How can a small protein cover a helical surface where leucines and aromatic rings lie among charged side chains? Hydrocarbon is best hidden from water, yet any polar group buried along with it needs a partner to replace the water it loses. That is the problem this site poses for a 75-residue minibinder, and the target is a GSKIP domain-containing protein from Neoptera. All structures and outcomes here are computed, so they are a model's predictions of binding and none is a measurement.

Target sequence: MESNGETIIQWKKEAQSVLNDIKLHVQDVELSNLQPPSSGVYFNITTLENKKFCIYLGRPGFKVVGNNYDDITIVNNNQVYETPYALLNNISDQYAQSFENLITNKLLELKEKN

Starting binder: DEEALIVEIIRLLAKNPGTTRKIFKKMRESGDQKAIQILAKVVERGAKISDVPKSEVKVVGKFLKEAGRFFPPSQ

Co-folded model of the target and the binder:
Amino acid sequence: MESNGETIIQWKKEAQSVLNDIKLHVQDVELSNLQPPSSGVYFNITTLENKKFCIYLGRPGFKVVGNNYDDITIVNNNQVYETPYALLNNISDQYAQSFENLITNKLLELKEKN
Amino acid sequence: DEEALIVEIIRLLAKNPGTTRKIFKKMRESGDQKAIQILAKVVERGAKISDVPKSEVKVVGKFLKEAGRFFPPSQ
């Protein structure tokens, strides 16, 4: 059975992958300065709308835990998302639009190959 | 390479469920339910696209070309 130390390293690696995937579609994203939970990791996002959130990533998935960087004061939030993309589509309209524009351009490129 | 472009689009759709839902809604209106089900399965597996048979990629590619007609191509 893997130790808690190795689990924390794995969750930080997962978070870094998420950061890389979304960084062009948010204003800022970085790992939180908070002590990580026993299983999972926190990271902070500033959306394109300049809204700030702290996000938990763990076995259940992604959820908002604060309305500011390094903020975990939201308790009893039952809205958990399976992906960071589902979470961001809910909290940031401009994230959704930025990604949609990218996808639209790729669809046009594909159509032109015919 | 068209196949590579199709794979890239699938990965992007997996990262944007809002746009994916819009595409499915538009294509449901066109009536091709089998192609929609194949796309949904492939998008769900987006991080593991290398495990998807080439025939499914080809079917998804045809579907994606049709979906492009429902998005603004250029002003």

At the outset, the binder's first helix lies along the target's helix from Phe99 to Lys113, while the following loop and the start of helix 2 reach toward the target's Tyr85. Every swap is made in the binder. Each variant is built from, and compared with, the best design so far, called the incumbent.

Which direction does the affinity for the target move with Leu5→Ala?

Prediction: Downward. Leu5, in helix 1, rests against the target's Lys106, Glu109, Leu110 and Lys113. The alanine variant has no reliable placement on the target, so its contacts cannot be read. A methyl group probably cannot cover the leucine and the hydrocarbon stems of those charged residues. Leu5 stays.

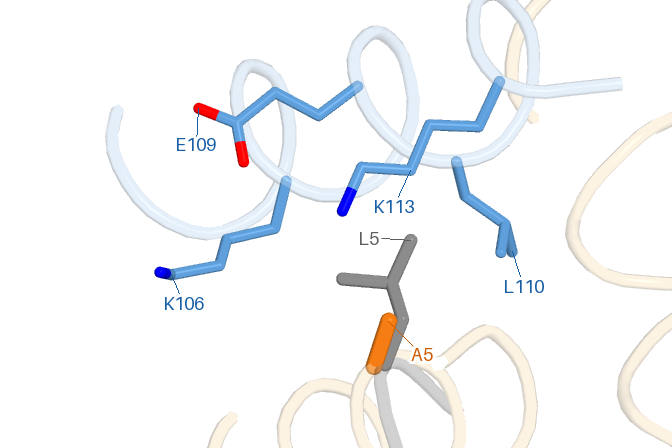
Leu5→Ala beside the target's Lys106, Glu109, Leu110 and Lys113, with the old side chain gray, the new one orange and target residues blue. Here and below, any dashes link polar atoms that lie close in one sampled model; the discussion ignores those that don't recur across predictions.

Is a variant combining Ile6→Phe, Ile9→Asn and Thr19→Ile likely to gain or lose affinity?

Prediction: Likely to lose it. In the incumbent, Ile6 meets the target's Leu110, Ile9 lies against Lys106, Leu107 and Leu110, and Thr19 in helix 2 touches Glu100 and Ile103. The variant's binding geometry is uncertain. A bulky ring or an amide among the leucines could be unwelcome, but no single swap can be blamed, and none is kept.

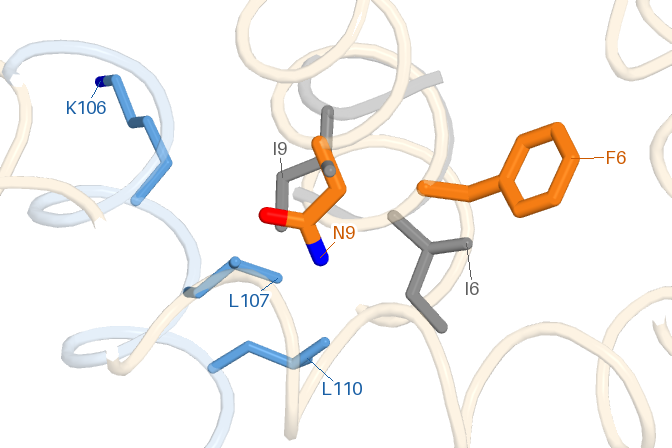
Ile9→Asn and Ile6→Phe, laid onto the earlier design's pose, near the target's Lys106, Leu107 and Leu110.

Rank Lys34→Glu against the incumbent: which binds the target more strongly?

Prediction: The variant appears stronger. Lys34, in helix 3, has no lasting contact, whereas glutamate lies against the target's Lys111 and forms a salt bridge with it. The binder also shifts, bringing its Leu12 to the target's Lys106, Leu13 to Phe99 and Asn16 to Tyr85. Its Glu2 leaves Lys113, Ile9 leaves Leu110, and Lys15 loses a backbone hydrogen bond to Tyr95. The new charge pair plausibly drives the gain, though the repositioning may contribute. Glu34 is carried forward.

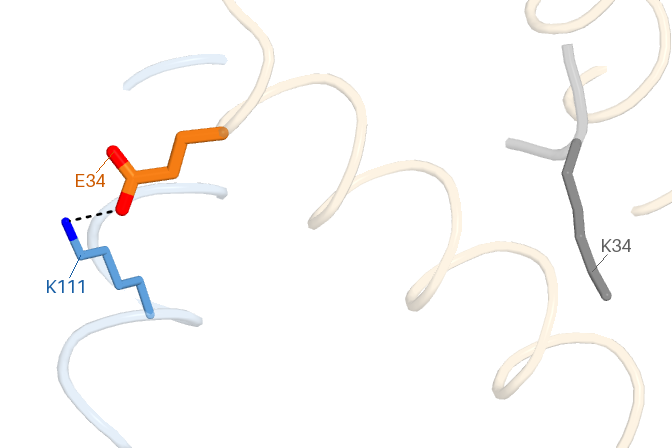
Lys34→Glu beside the target's Lys111, with the old binder laid onto the new pose.

True or false: with Glu8→Arg, the binder no longer binds as well as the incumbent.

Prediction: True, it binds far less well. Glu8, in helix 1, lies against the target's Lys106 in a salt bridge, and with arginine the model settles on no trustworthy arrangement. A long, positive side chain beside that lysine may repel or crowd it, which is a different matter from merely removing the bridge. Glu8 remains.

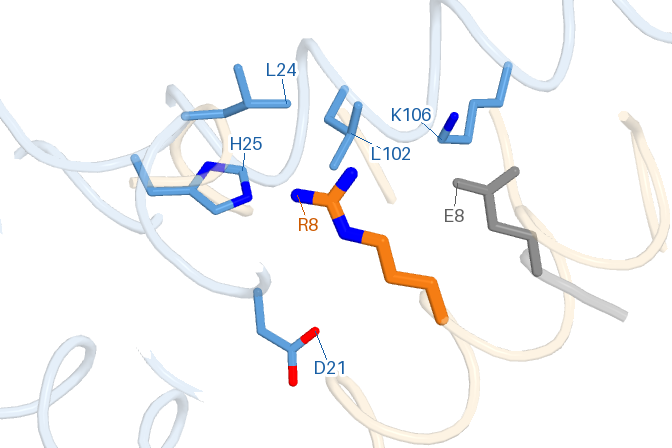
Glu8→Arg, laid onto the earlier design's pose, with the target's Asp21, Leu24, His25, Leu102 and Lys106.

What verdict would you give Asn16→Asp for binding the target?

Prediction: Highly favourable; binding goes up sharply. Asn16 sits in the loop after helix 1, against the target's Tyr85, Tyr95 and Phe99, and hydrogen-bonds to Tyr95. Aspartate keeps that bond and the packing on Tyr85 and Phe99, but no longer packs against Tyr95, and the binder's Leu12 and Leu13 lose touch with Phe99. These contacts do not explain so large a gain. A carboxylate may accept the hydrogen bond more strongly, or steady the start of helix 2. Asp16 joins the incumbent.

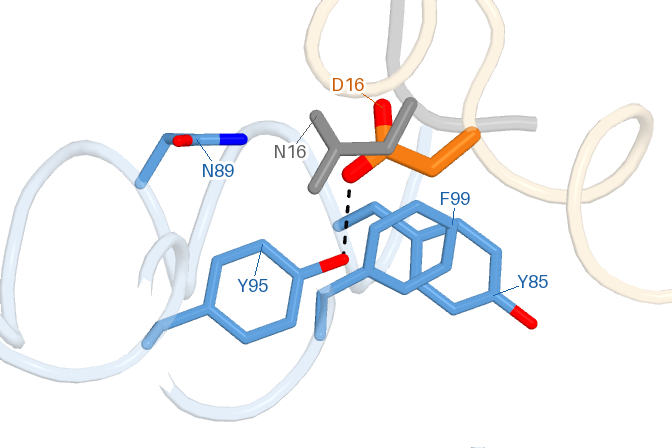
Asn16→Asp among the target's Tyr85, Asn89, Tyr95 and Phe99.

In the model, does Asp16→Tyr tighten or loosen the complex?

Prediction: It loosens the complex greatly. Tyrosine still touches the target's Tyr85 and Phe99, but the hydrogen bond to Tyr95 is gone. The binder's Leu5 also parts from the target's Lys113, Ile9 from Leu107 and Thr19 from Ala96. Despite its aromatic lining, this spot seems to prefer a compact acceptor to another ring. Asp16 stays.

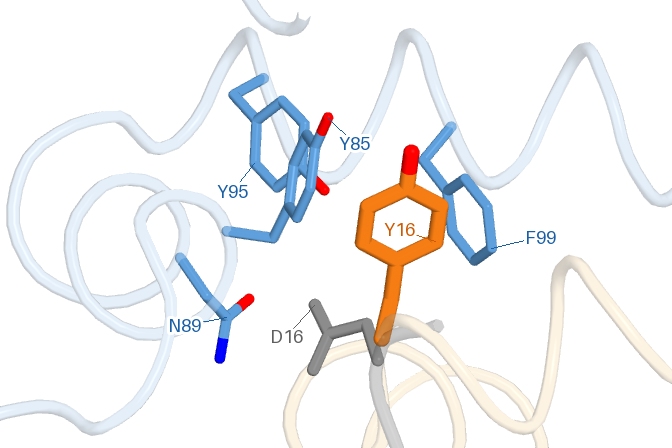
Asp16→Tyr with the target's Tyr85, Asn89, Tyr95 and Phe99.

Which way does affinity move when Leu13→Met, Thr19→Asn and Lys41→Gln are made together?

Prediction: Upward. Met13, in helix 1, covers the target's Ile103 as leucine does. Asn19, like threonine in the shifted pose, hydrogen-bonds to the target's Asn89 and lies against Ala96 and Phe99. Gln41, in helix 3, grazes the target's Asn114, where lysine makes no lasting contact. The binder's Ile23 gains the target's Ile103, while Leu5 loses Lys106. Such modest changes do not reveal which swap helps, and all three are carried forward.

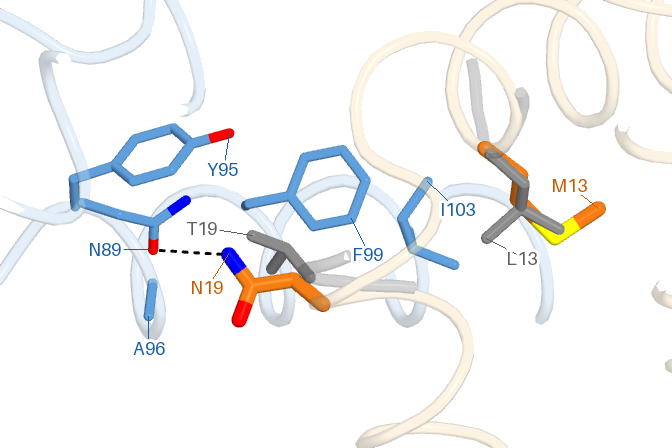
Thr19→Asn and Leu13→Met near the target's Asn89, Tyr95, Ala96, Phe99 and Ile103.

Assess whether Asp1→Ser, Ile23→Phe and Ser74→Asn together are likely to gain or lose affinity.

Prediction: Likely neither; affinity probably holds. The binder's first residue only brushes the target's Lys113 in either form, and position 74 has no persistent partner. In helix 2, Ile23 contacts the target's Phe99, Glu100 and Ile103; phenylalanine gives up Phe99 and reaches Leu107. The binder's Asp16 adds packing against the target's Tyr95. This looks like an even trade of nonpolar surface, and the incumbent stands.

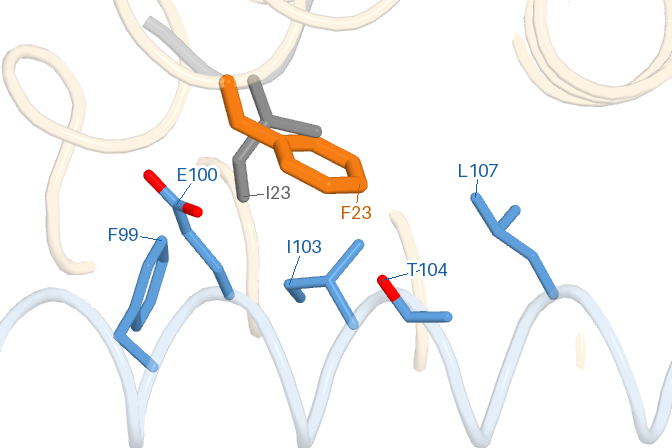
Ile23→Phe beside the target's Phe99, Glu100, Ile103, Thr104 and Leu107.

Which binds more strongly, the incumbent or a variant with Leu12→Glu, Thr20→Ser and Leu39→Ile?

Prediction: Neither; they look equivalent. Leu12, in helix 1, meets the target's Leu102 and Lys106, while glutamate keeps only Leu102. Position 20 still skims the target's Phe99, and position 39 still rests on Leu107. The binder's Ile38 picks up the target's Leu110, and Glu8 stops packing against Lys106. Position 12 may be exposed enough to tolerate a charge, although the swaps could offset one another. None is adopted.

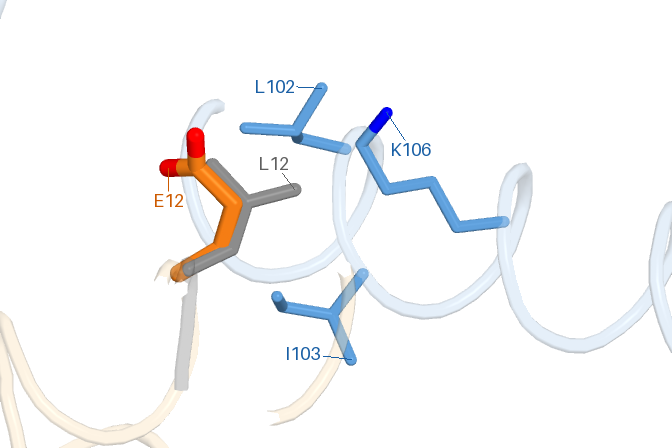
Leu12→Glu near the target's Leu102, Ile103 and Lys106.

True or false: with Ile23→Phe alone, the binder falls short of the incumbent.

Prediction: False; it binds about as well. The ring again trades the target's Phe99 for Leu107 while keeping Glu100 and Ile103. With the swap isolated, this patch appears to accept either a branched or an aromatic hydrophobe, and extra bulk earns nothing. Ile23 is retained.

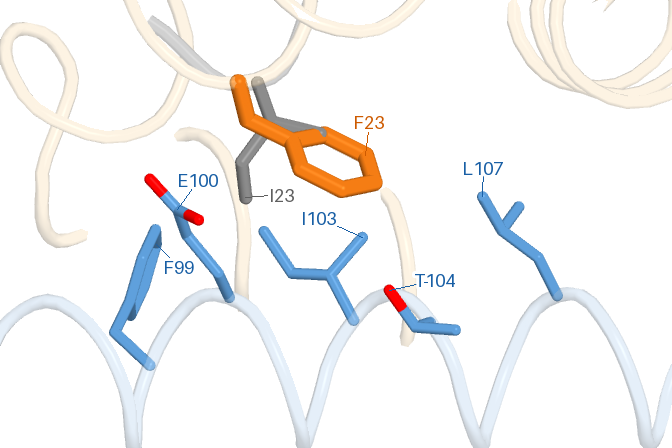
Ile23→Phe on its own, with the target's Phe99, Glu100, Ile103, Thr104 and Leu107.

What verdict would you give the combination of Lys26→Glu, Glu34→Ser and Ile38→Ala?

Prediction: Unfavourable; binding goes down. Lys26, in helix 2, forms a salt bridge with the target's Glu100, and glutamate puts a like charge there instead. Ser34 still touches the target's Lys111, but a hydrogen bond replaces the salt bridge. In helix 3, Ile38 spans the target's Leu107 and Lys111, whereas alanine reaches only Leu107. Each change could cost something, and their shares cannot be separated. The variant is set aside.

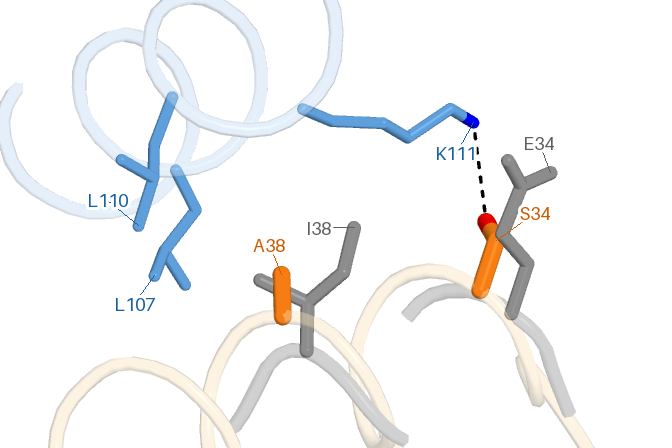
Ile38→Ala and Glu34→Ser near the target's Leu107, Leu110 and Lys111.

Does Arg69→Tyr tighten or loosen the modelled complex?

Prediction: Neither; the complex holds about as before. Position 69, in helix 4, has no sustained contact with the target as arginine or tyrosine. Elsewhere, the binder's Leu5 picks up the target's Lys106 and Asp16 packs against Tyr95, without evident benefit. The ring presumably has nothing to cover, and Arg69 stays.

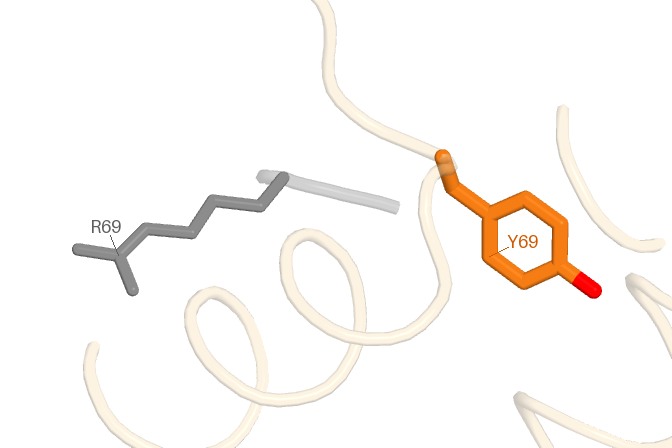
Arg69→Tyr, with the old binder laid onto the new pose and no target residue near enough to draw.

Which direction does affinity take with Glu2→Leu?

Prediction: Nowhere; it stays about level. Both side chains touch the target's Leu110 from the start of helix 1. The binder's Gln41 gains a hydrogen bond to the target's Asn114, while Leu5 loses Lys113. At this edge, glutamate's hydrocarbon stem may already supply what leucine offers. Glu2 is kept.

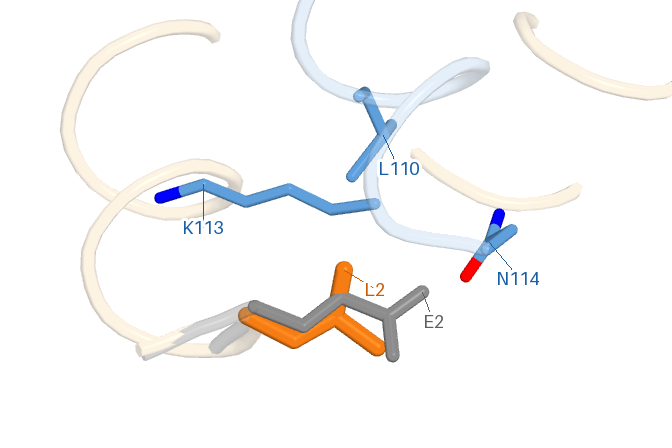
Glu2→Leu beside the target's Leu110, Lys113 and Asn114.

Is a variant with Asp16→Ile, Lys26→Asn and Ile38→Leu likely to gain or lose affinity?

Prediction: Likely to lose a great deal. In this incumbent, Asp16 hydrogen-bonds to the target's Asn89 as well as Tyr95. Isoleucine can do neither, though it still touches Tyr85 and Phe99. Asn26 offers the target's Glu100 a hydrogen bond in place of a salt bridge, and Leu38 exchanges Leu107 for Leu110 while keeping Lys111. The binder's Asn19 also loses the target's Asn89 and Ala96, and Ile23 loses Phe99. The earlier tyrosine result makes position 16 a suspect, but this variant does not isolate it. All three swaps are dropped.

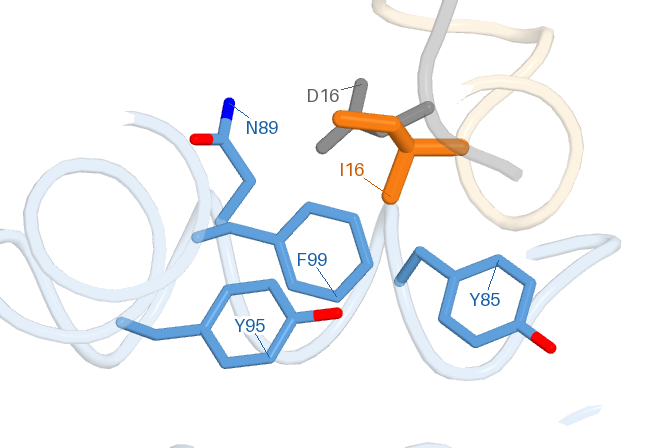
Asp16→Ile among the target's Tyr85, Asn89, Tyr95 and Phe99.

Rank Glu8→Ala against the incumbent: which holds the target more strongly?

Prediction: Neither; they appear about equal. Alanine gives up both the packing and the salt bridge with the target's Lys106. That bridge therefore seems dispensable, perhaps because water competes for the charges. It follows that arginine's penalty here more likely comes from its own charge or size. Glu8 remains.

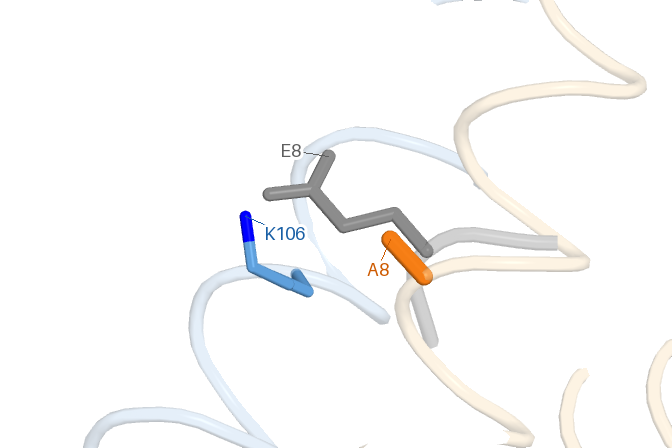
Glu8→Ala beside the target's Lys106.

True or false: with Leu5→Val, the binder no longer matches the incumbent.

Prediction: True, it binds less well. Leucine reaches the target's Glu109, Leu110 and Lys113, while valine touches only Leu110. Taken with the alanine result, this suggests that the position needs length as well as nonpolar character. Valine's poorer fit to a helical backbone may add to the cost. Leu5 stays.

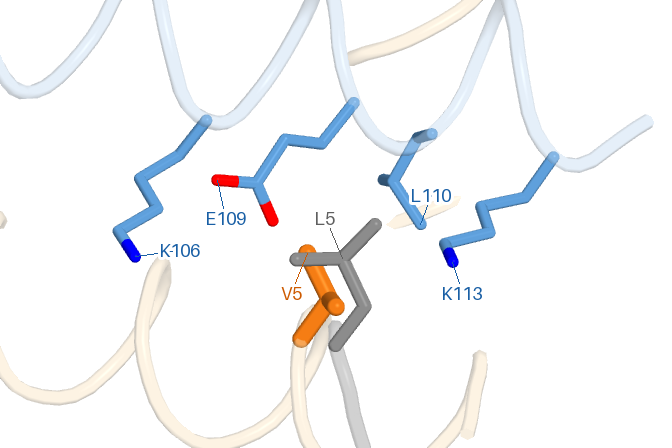
Leu5→Val with the target's Lys106, Glu109, Leu110 and Lys113.

What is your verdict on Leu5→Lys, Lys15→Phe and Asn19→Leu together?

Prediction: Highly unfavourable; binding drops steeply. No dependable complex emerges, so only the incumbent's contacts offer clues. Lys5 would bring a positive charge to the target's Leu110 and Lys113. Lys15, which ends helix 1 against the target's Tyr85, would forfeit its salt bridge with Asp21. Leu19 could not repeat asparagine's hydrogen bond to the target's Asn89. Any of these might matter, and none of the swaps is kept.

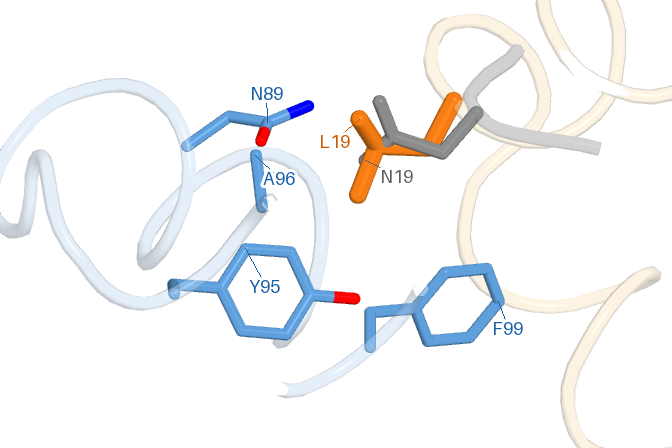
Asn19→Leu near the target's Asn89, Tyr95, Ala96 and Phe99.

In the model, does Ile9→Thr tighten or loosen the complex?

Prediction: Neither; the modelled complex is about as tight. Threonine keeps the target's Lys106 and Leu110 but lets go of Leu107. The binder's Glu2 and Ile6 lose the target's Leu110 and Asn19 loses Ala96, while Leu12 gains Phe99 and Asp16 packs against Tyr95. Threonine's similar branched shape may suffice, with the rest of the interface adjusting around it. Ile9 is retained.

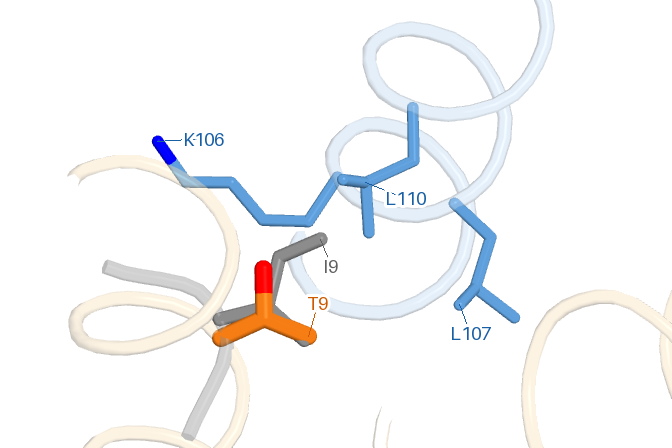
Ile9→Thr beside the target's Lys106, Leu107 and Leu110.

Which direction does the affinity move with Asp16→Val?

Prediction: Far downward. Aspartate nestles against the target's Tyr85 and Phe99 and hydrogen-bonds to Asn89 and Tyr95, while the valine variant cannot be placed with confidence. Valine is compact too, so excess bulk alone is unlikely to explain this position's preferences. The missing carboxylate seems the better explanation, perhaps with some strain in the loop. Asp16 stays.

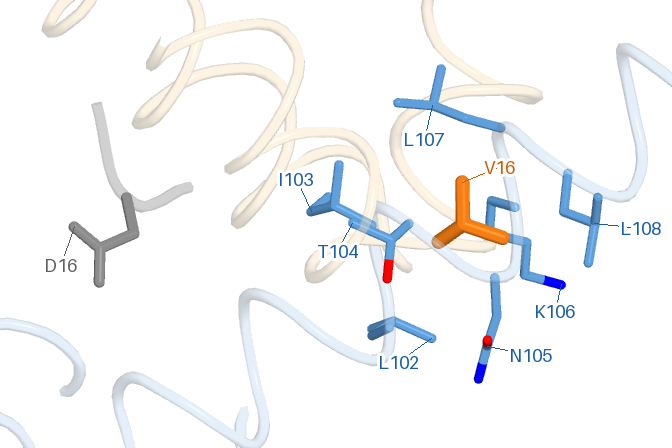
Asp16→Val, laid onto the earlier design's pose, with the target's residues from Leu102 to Leu108.

The best design overall carries Leu13→Met, Asn16→Asp, Thr19→Asn, Lys34→Glu and Lys41→Gln. Its interface is modelled with confidence, and it is predicted to bind far better than the starting binder.

Final binder: DEEALIVEIIRLMAKDPGNTRKIFKKMRESGDQEAIQILAQVVERGAKISDVPKSEVKVVGKFLKEAGRFFPPSQ

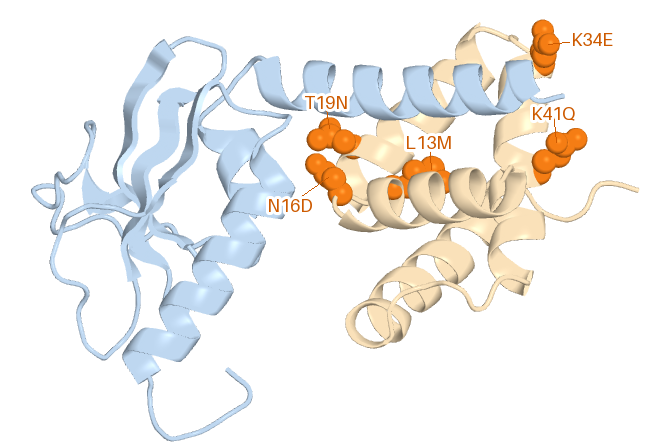
The whole final complex, with the target pale blue, the binder pale orange and side chains that differ from the start as orange spheres.

What, then, does this target want from a binder? The predictions favour, above all, aspartate at binder position 16, set against the target's Tyr85 and Phe99 and accepting hydrogen bonds from Asn89 and Tyr95. They also favour a leucine-length hydrophobe at position 5, over the target's Leu110, and glutamate at position 34, facing Lys111.

Around these, the preferred model covers the target's Leu102, Ile103, Leu107 and Leu110 with nonpolar side chains at binder positions 6, 9, 12, 13, 23, 38 and 39, with some latitude at 9 and 23 and possibly at 12 and 39. It pairs the binder's Lys15 with the target's Asp21, Asn19 with Asn89 and Lys26 with Glu100, though those positions are only tested in combination. The isolated swaps at positions 2 and 69 make little computed difference.

The predictions argue against aromatic or aliphatic replacements for the binder's Asp16, against shortening Leu5, and against arginine at position 8, where either glutamate or alanine sits comfortably near the target's Lys106.